Scientist: What surface does this nanobody cover on its target, a DUF86 domain-containing protein from Anaerolineae?

Target: MKSNSDYLRDLAAEVDHLKVFTREGKAAFLKDERTQYAVMMAYMRIGEIAKRLPDEWLNAHPEVEWRAIKGFRDVLIHRYDAILPERVWEAIEKLDILKKAVSALLAVHKDDSHSE

Starting nanobody: QVQLQESGGGLVQAGGSLRLSCAASGSISSLNFMGWYRQAPGKEREFVAGILTDGTASYADSVKGRFTISRDNAKNTVYLQMNSLKPEDTAVYYCAVRVLRPSRSSIFFSPYTEYWGQGTQVTVSS

The predicted pose of the binder on its target:
Amino acid sequence: MKSNSDYLRDLAAEVDHLKVFTREGKAAFLKDERTQYAVMMAYMRIGEIAKRLPDEWLNAHPEVEWRAIKGFRDVLIHRYDAILPERVWEAIEKLDILKKAVSALLAVHKDDSHSE
Amino acid sequence: QVQLQESGGGLVQAGGSLRLSCAASGSISSLNFMGWYRQAPGKEREFVAGILTDGTASYADSVKGRFTISRDNAKNTVYLQMNSLKPEDTAVYYCAVRVLRPSRSSIFFSPYTEYWGQGTQVTVSS
């Protein structure tokens, strides 16, 4: 059974995927629909993982719009045409906000896996 | 600009209690997170406890059940009640506030500015 810390590590792994997928920069991202799909899938997975984490943990990091990320799956399914790649790229530019929040949560809760 | 002033540190025997206060002055948006961090000599600074404007609190595992964070929004002040103190709680305690500036252009993340106090010493003798 996955612990909350295991879910955090999964989230950190998706952050790393996002960095790899976008390393060629904004112009390449805007021209490559395949990469755009990969990035949107990664953010959707981040939202689904976040649903598994305790609200107390997430509330310590209001700089992440957790409600928006958790809801991204529904946006992709029902409102895909409303999503502009430029807006997704702006989220990529601010990805370090998420990385810092996840790193802080891992540091605070590393003793929480399987033992208390 | 935001300035933070900690108070309430000191020397106490193991098992004792202290209450830290941190008053924020300056322009603070209603969307913020106030917290306490500590740094013992030779160690990295670590999170202790934090609290949102709506009173939702978070704690490090090492202090759960012994420390209580609270806030008075009218005074822009956060408090840390520290009970059952142990020698390993000895550290400089820093107040910090994360002031969010939500952006219309970002769908997932809010930029923020982080402010830190100067710190207050807490020493727990055995």

Colleague: It covers an acidic loop and neighboring helices, mainly using CDR3, with CDR1, CDR2 and framework help. All structures and outcomes here are predicted, not measured. Numbering is sequential along each chain. Edits are to the binder, and the residues they touch are the target's.

Scientist: In CDR3, S105's backbone hydrogen-bonds to target R87. How does mutant S105W compare with the start, our incumbent?

Colleague: It is predicted to bind far worse. No reliable pose emerges, perhaps because tryptophan is too bulky here.

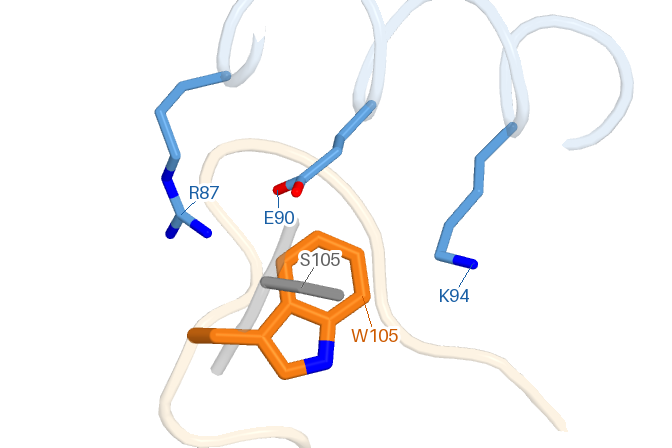
S105W near target R87, E90 and K94, with the old side chain gray, the new orange and the target blue. These views use one predicted model apiece and draw its polar contacts as dashes; the description keeps to bonds found in a majority of the models.

Scientist: CDR3's S110 pairs backbones with target E63, packs against it and hydrogen-bonds to E65. Is S110F a gain or a loss?

Colleague: A predicted gain, making it the incumbent. Phenylalanine keeps the backbone bond and lies against both glutamates, probably covering their nonpolar stems.

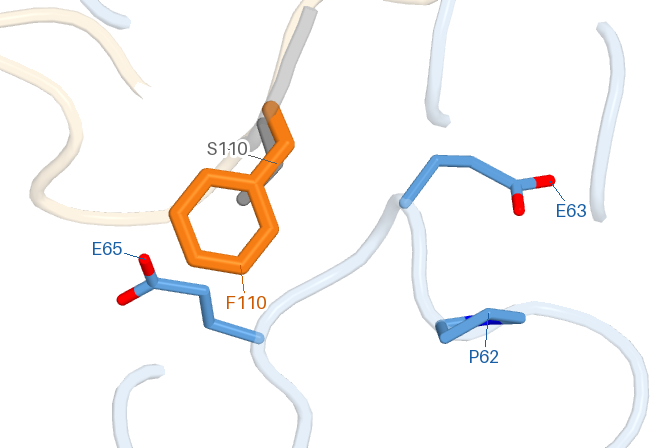
S110F near target P62, E63 and E65.

Scientist: How would replacing that ring on E63 and E65, through F110R, change the interaction?

Colleague: It is predicted to weaken it. Arginine forms a salt bridge with target E65 and binder S106 reaches E90, but packing on E63 goes, as does binder I107's on A91. Here the bridge apparently cannot repay those losses.

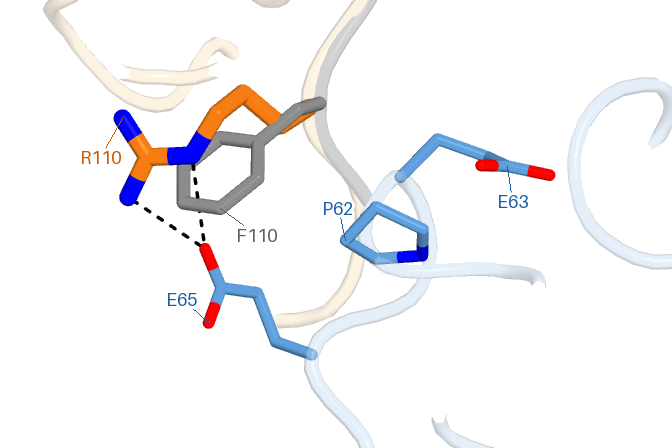
F110R near target P62, E63 and E65.

Scientist: Neighboring P111 rests on target K94. Does P111D do anything to binding?

Colleague: Yes, it greatly weakens predicted binding, leaving no dependable pose. In this setting, added negative charge near the acidic loop may be costly.

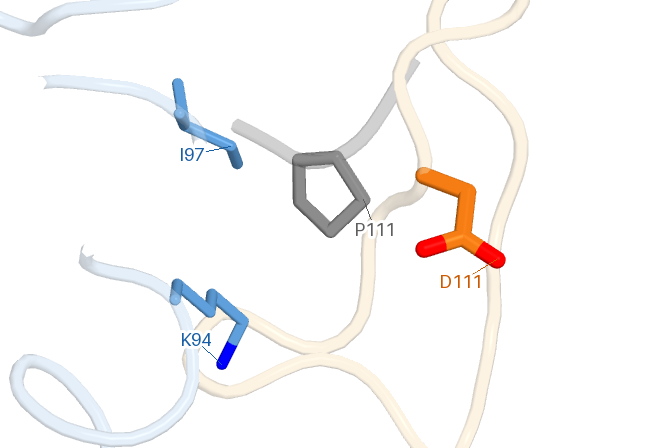
P111D overlaid on the earlier pose, near target K94 and I97.

Scientist: S105 now hydrogen-bonds to target E90. F108 pairs backbones with E65 and contacts Y43, A68, I69, F72 and A91, while Y112 touches E63 and I97. Claim: S105Y with F108Y and Y112L beats the incumbent. Agree?

Colleague: Disagree; predicted binding is far worse. The mutant finds no convincing pose, and no single edit can be blamed.

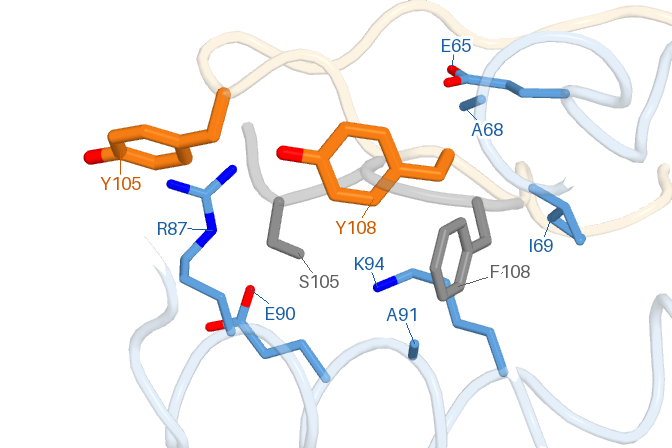
F108Y and S105Y overlaid on the earlier pose, near target E65, I69, R87 and E90.

Scientist: Verdict on P111W, replacing the proline against target K94?

Colleague: Strongly detrimental in the prediction, with no trustworthy pose. The large ring may not fit.

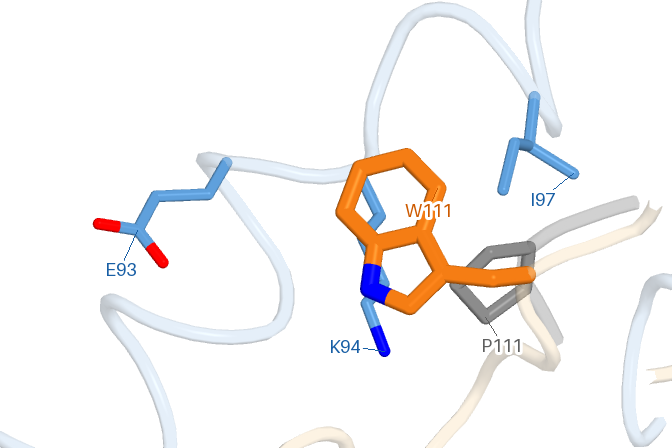
P111W near target E93, K94 and I97.

Scientist: F110 still covers target E63 and E65. How does F110Q compare?

Colleague: Its modelled binding is far worse. Glutamine keeps the backbone bond and both touches and hydrogen-bonds to E65, but stops packing on E63. It offers neither a ring nor a positive charge, which may matter.

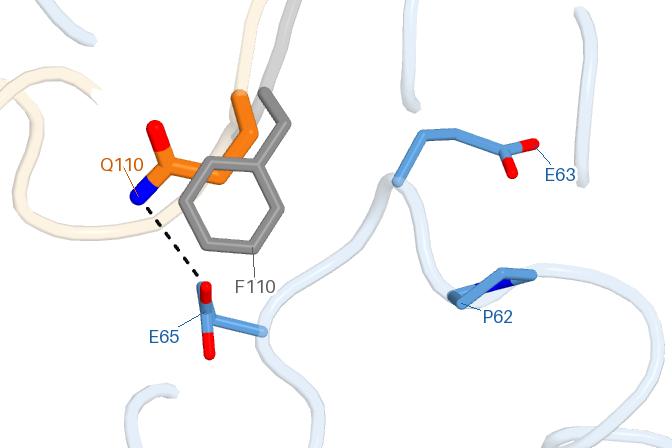
F110Q near target P62, E63 and E65.

Scientist: In CDR2, T56 sits against target N59. Is T56A a gain or a loss?

Colleague: A computed gain, so it joins S110F in the incumbent. Alanine only grazes N59, but binder L52 now packs there, and binder S58 against E56. The smaller residue may let CDR2 settle closer.

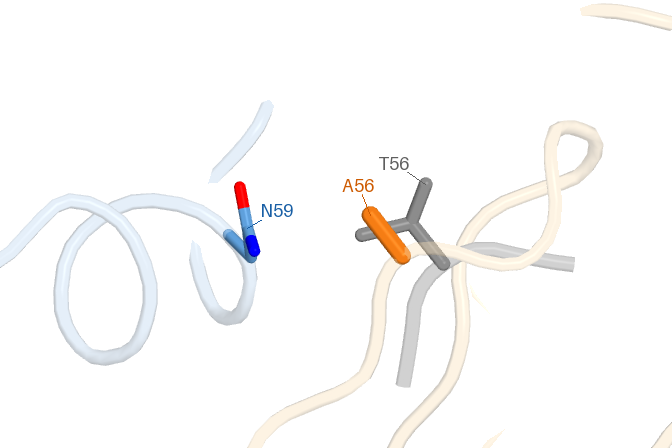
T56A near target N59.

Scientist: In CDR3, L100 contacts target P62 and E63, R104's backbone bonds to R87, and S106 skims R87, E90 and K94. What would L100E, R104V and S106D together do?

Colleague: They are expected to weaken binding greatly, and no credible pose remains. Adding acids and removing arginine near target glutamates could cause repulsion, though the edits aren't separated.

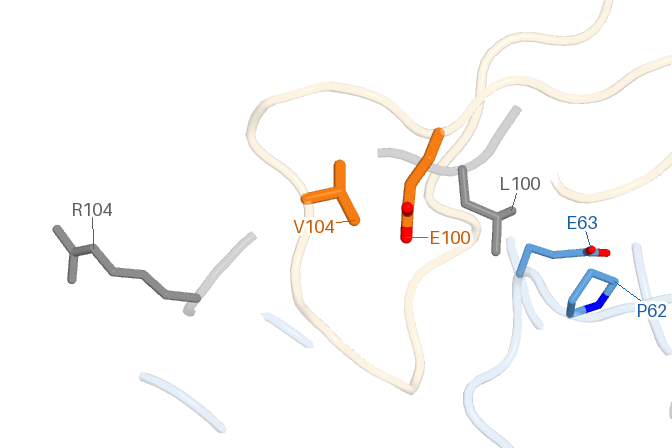
L100E and R104V overlaid on the earlier pose, near target P62 and E63.

Scientist: F108's ring nestles among target Y43, A68, I69 and F72. Does F108I do anything?

Colleague: Yes, predicted binding falls sharply. Isoleucine keeps I69, F72 and the E65 backbone bond but loses Y43 and A68. Binder I107 leaves A91, while S106 gains K94. The shorter side chain probably underfills the pocket.

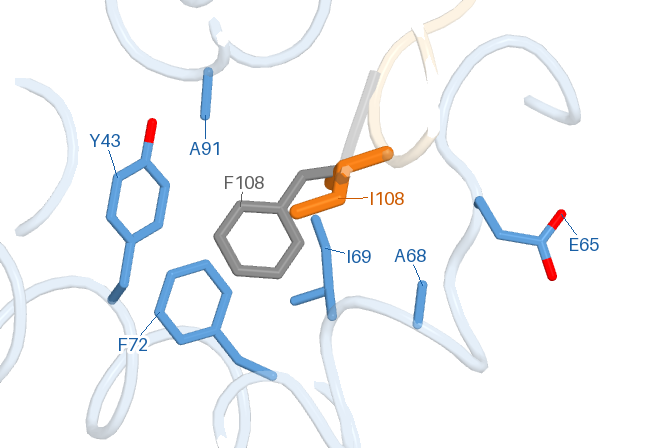
F108I near target Y43, A68, I69 and F72.

Scientist: CDR2's A57 brushes target E56 and N59, Y59's backbone bonds to E56, and F108 occupies that pocket. Claim: A57D with Y59L and F108Y binds better. Agree?

Colleague: Disagree; it is modelled as far worse. Binder D57 gains a backbone bond to N59 and L59 keeps the E56 bond, but Y108 loses Y43. Again I107 leaves A91 and S106 gains K94. The hydroxyl may suit the pocket poorly, though the other edits could contribute.

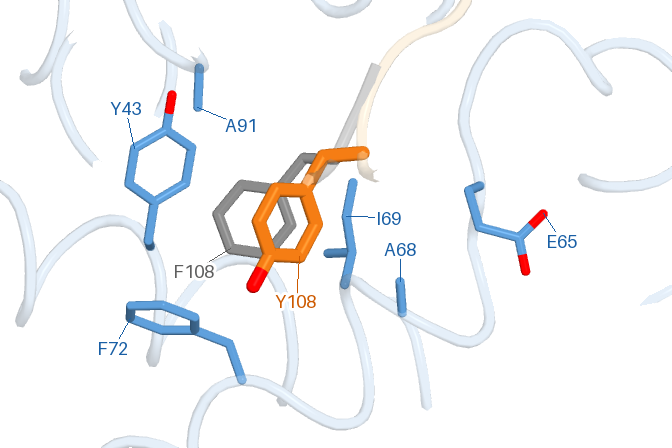
F108Y near target Y43, A68, I69 and F72.

Scientist: S105 hydrogen-bonds to target E90 and, through its backbone, R87. Verdict on S105T?

Colleague: Predicted neutral, so the incumbent stays. Threonine loses the R87 bond but keeps the E90 bond and adds packing there. A small hydroxyl residue seems sufficient.

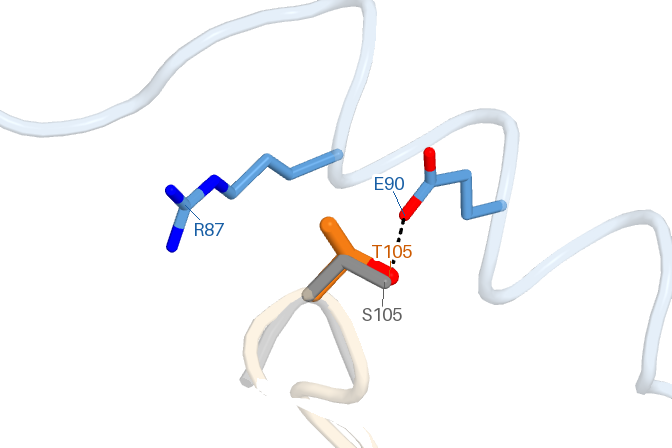
S105T near target R87 and E90.

Scientist: CDR2's L52 leans on target N59 and P62. How does L52S compare?

Colleague: It is expected to bind comparably and isn't kept. Serine hardly reaches P62, but binder A56 now packs against N59, perhaps compensating.

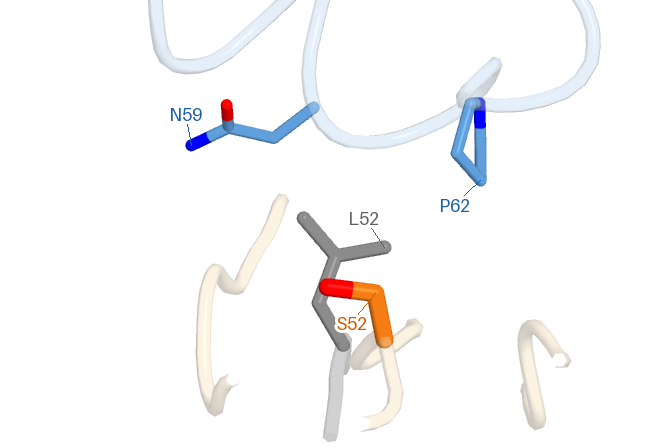
L52S near target N59 and P62.

Scientist: CDR3's R98 bonds to target A60's backbone and forms a salt bridge with E63. F110 covers E63 and E65, and P111 touches K94. Are R98K, F110R and P111D together a gain or a loss?

Colleague: A predicted gain, and this mutant becomes the incumbent. K98 keeps those contacts and adds a hydrogen bond to target H61. R110 forms a salt bridge with E65, and D111 with K94. Binder F33, R104 and S106 gain N59, E65 and E90 respectively, while I107 loses A91. F110R and P111D each hurt alone, so their charges may balance, though K98's share is unknown.

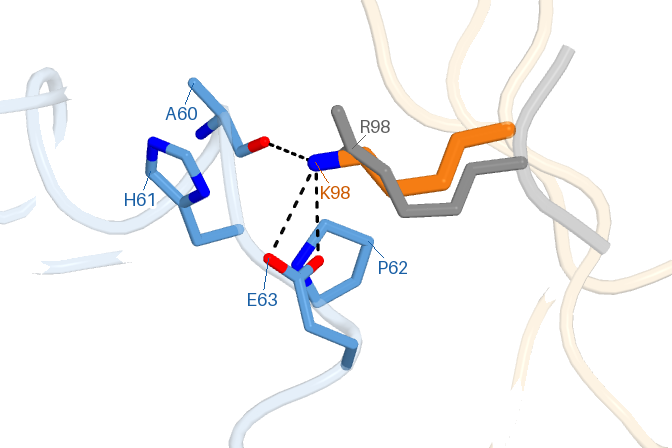
R98K near target A60, H61, P62 and E63.

Scientist: CDR3's Y112 lies against target E63. How would Y112L change the interaction?

Colleague: It would weaken it greatly, by prediction. Leucine still touches E63 and binder S105 gains packing on E90, but K98 loses its H61 bond and E63 packing, and R104 leaves E65. Tyrosine may brace the binder's loop.

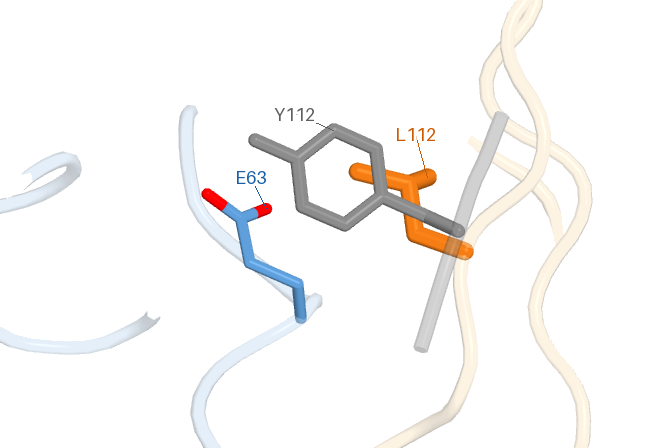
Y112L near target E63.

Scientist: R110 pairs backbones with target E63 and charges with E65. Does R110F do anything?

Colleague: Yes, modelled binding drops steeply, with no reliable pose. Phenylalanine helped beside binder P111 but fails beside D111 even with K98 present, suggesting that the aspartate needs arginine's countercharge.

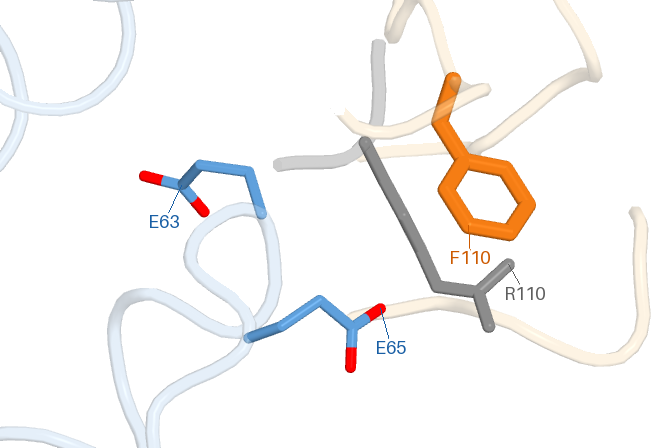
R110F overlaid on the earlier pose, near target E63 and E65.

Scientist: In CDR2, the backbones of A57 and Y59 bond to target N59 and E56 respectively. S58 bonds to E56's backbone and touches E56 and A60. Claim: A57D with S58T and Y59H binds better. Agree?

Colleague: Disagree; predicted binding is about equal, so the incumbent stays. D57 and T58 keep their contacts, while binder H59 only skims E56. Reliance on backbone bonds may explain the tolerance.

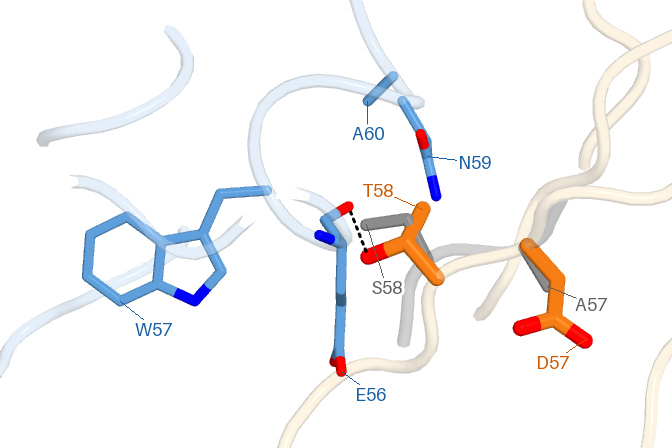
S58T and A57D near target E56, W57, N59 and A60.

Scientist: Which design is best overall, and what does this target want?

Colleague: The best carries T56A, R98K, S110R and P111D, and is predicted to bind far better than the start.

Final nanobody: QVQLQESGGGLVQAGGSLRLSCAASGSISSLNFMGWYRQAPGKEREFVAGILTDGAASYADSVKGRFTISRDNAKNTVYLQMNSLKPEDTAVYYCAVKVLRPSRSSIFFRDYTEYWGQGTQVTVSS

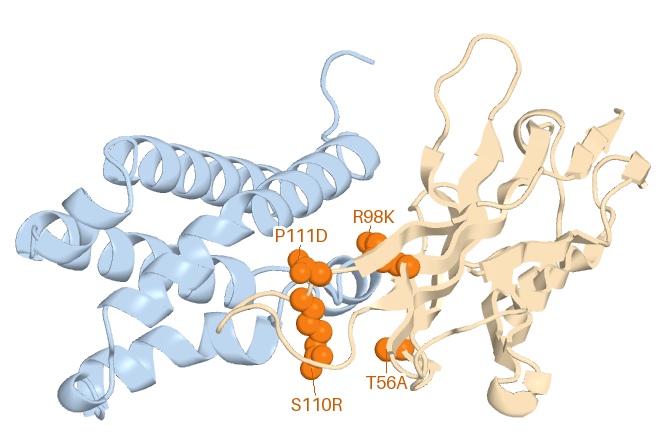
The final complex, target pale blue and binder pale orange, with changed side chains as orange spheres.

Colleague: The predictions favor phenylalanine at binder position 108, in the pocket of target Y43, A68, I69 and F72. Binder F109, never varied, adds hydrophobic contact with V64, I97 and L98. Along the acidic loop, they favor backbone pairing from binder 108 and 110, tyrosine at 112, and K98 and R110 facing target E63 and E65, combined with D111 facing K94.

They also favor alanine at binder 56 and a small hydroxyl residue at 105, while 52 and 57 through 59 tolerate some change. They disfavor tryptophan at 105 or 111, isoleucine at 108, glutamine at 110, leucine at 112, and D111 without R110 beside it.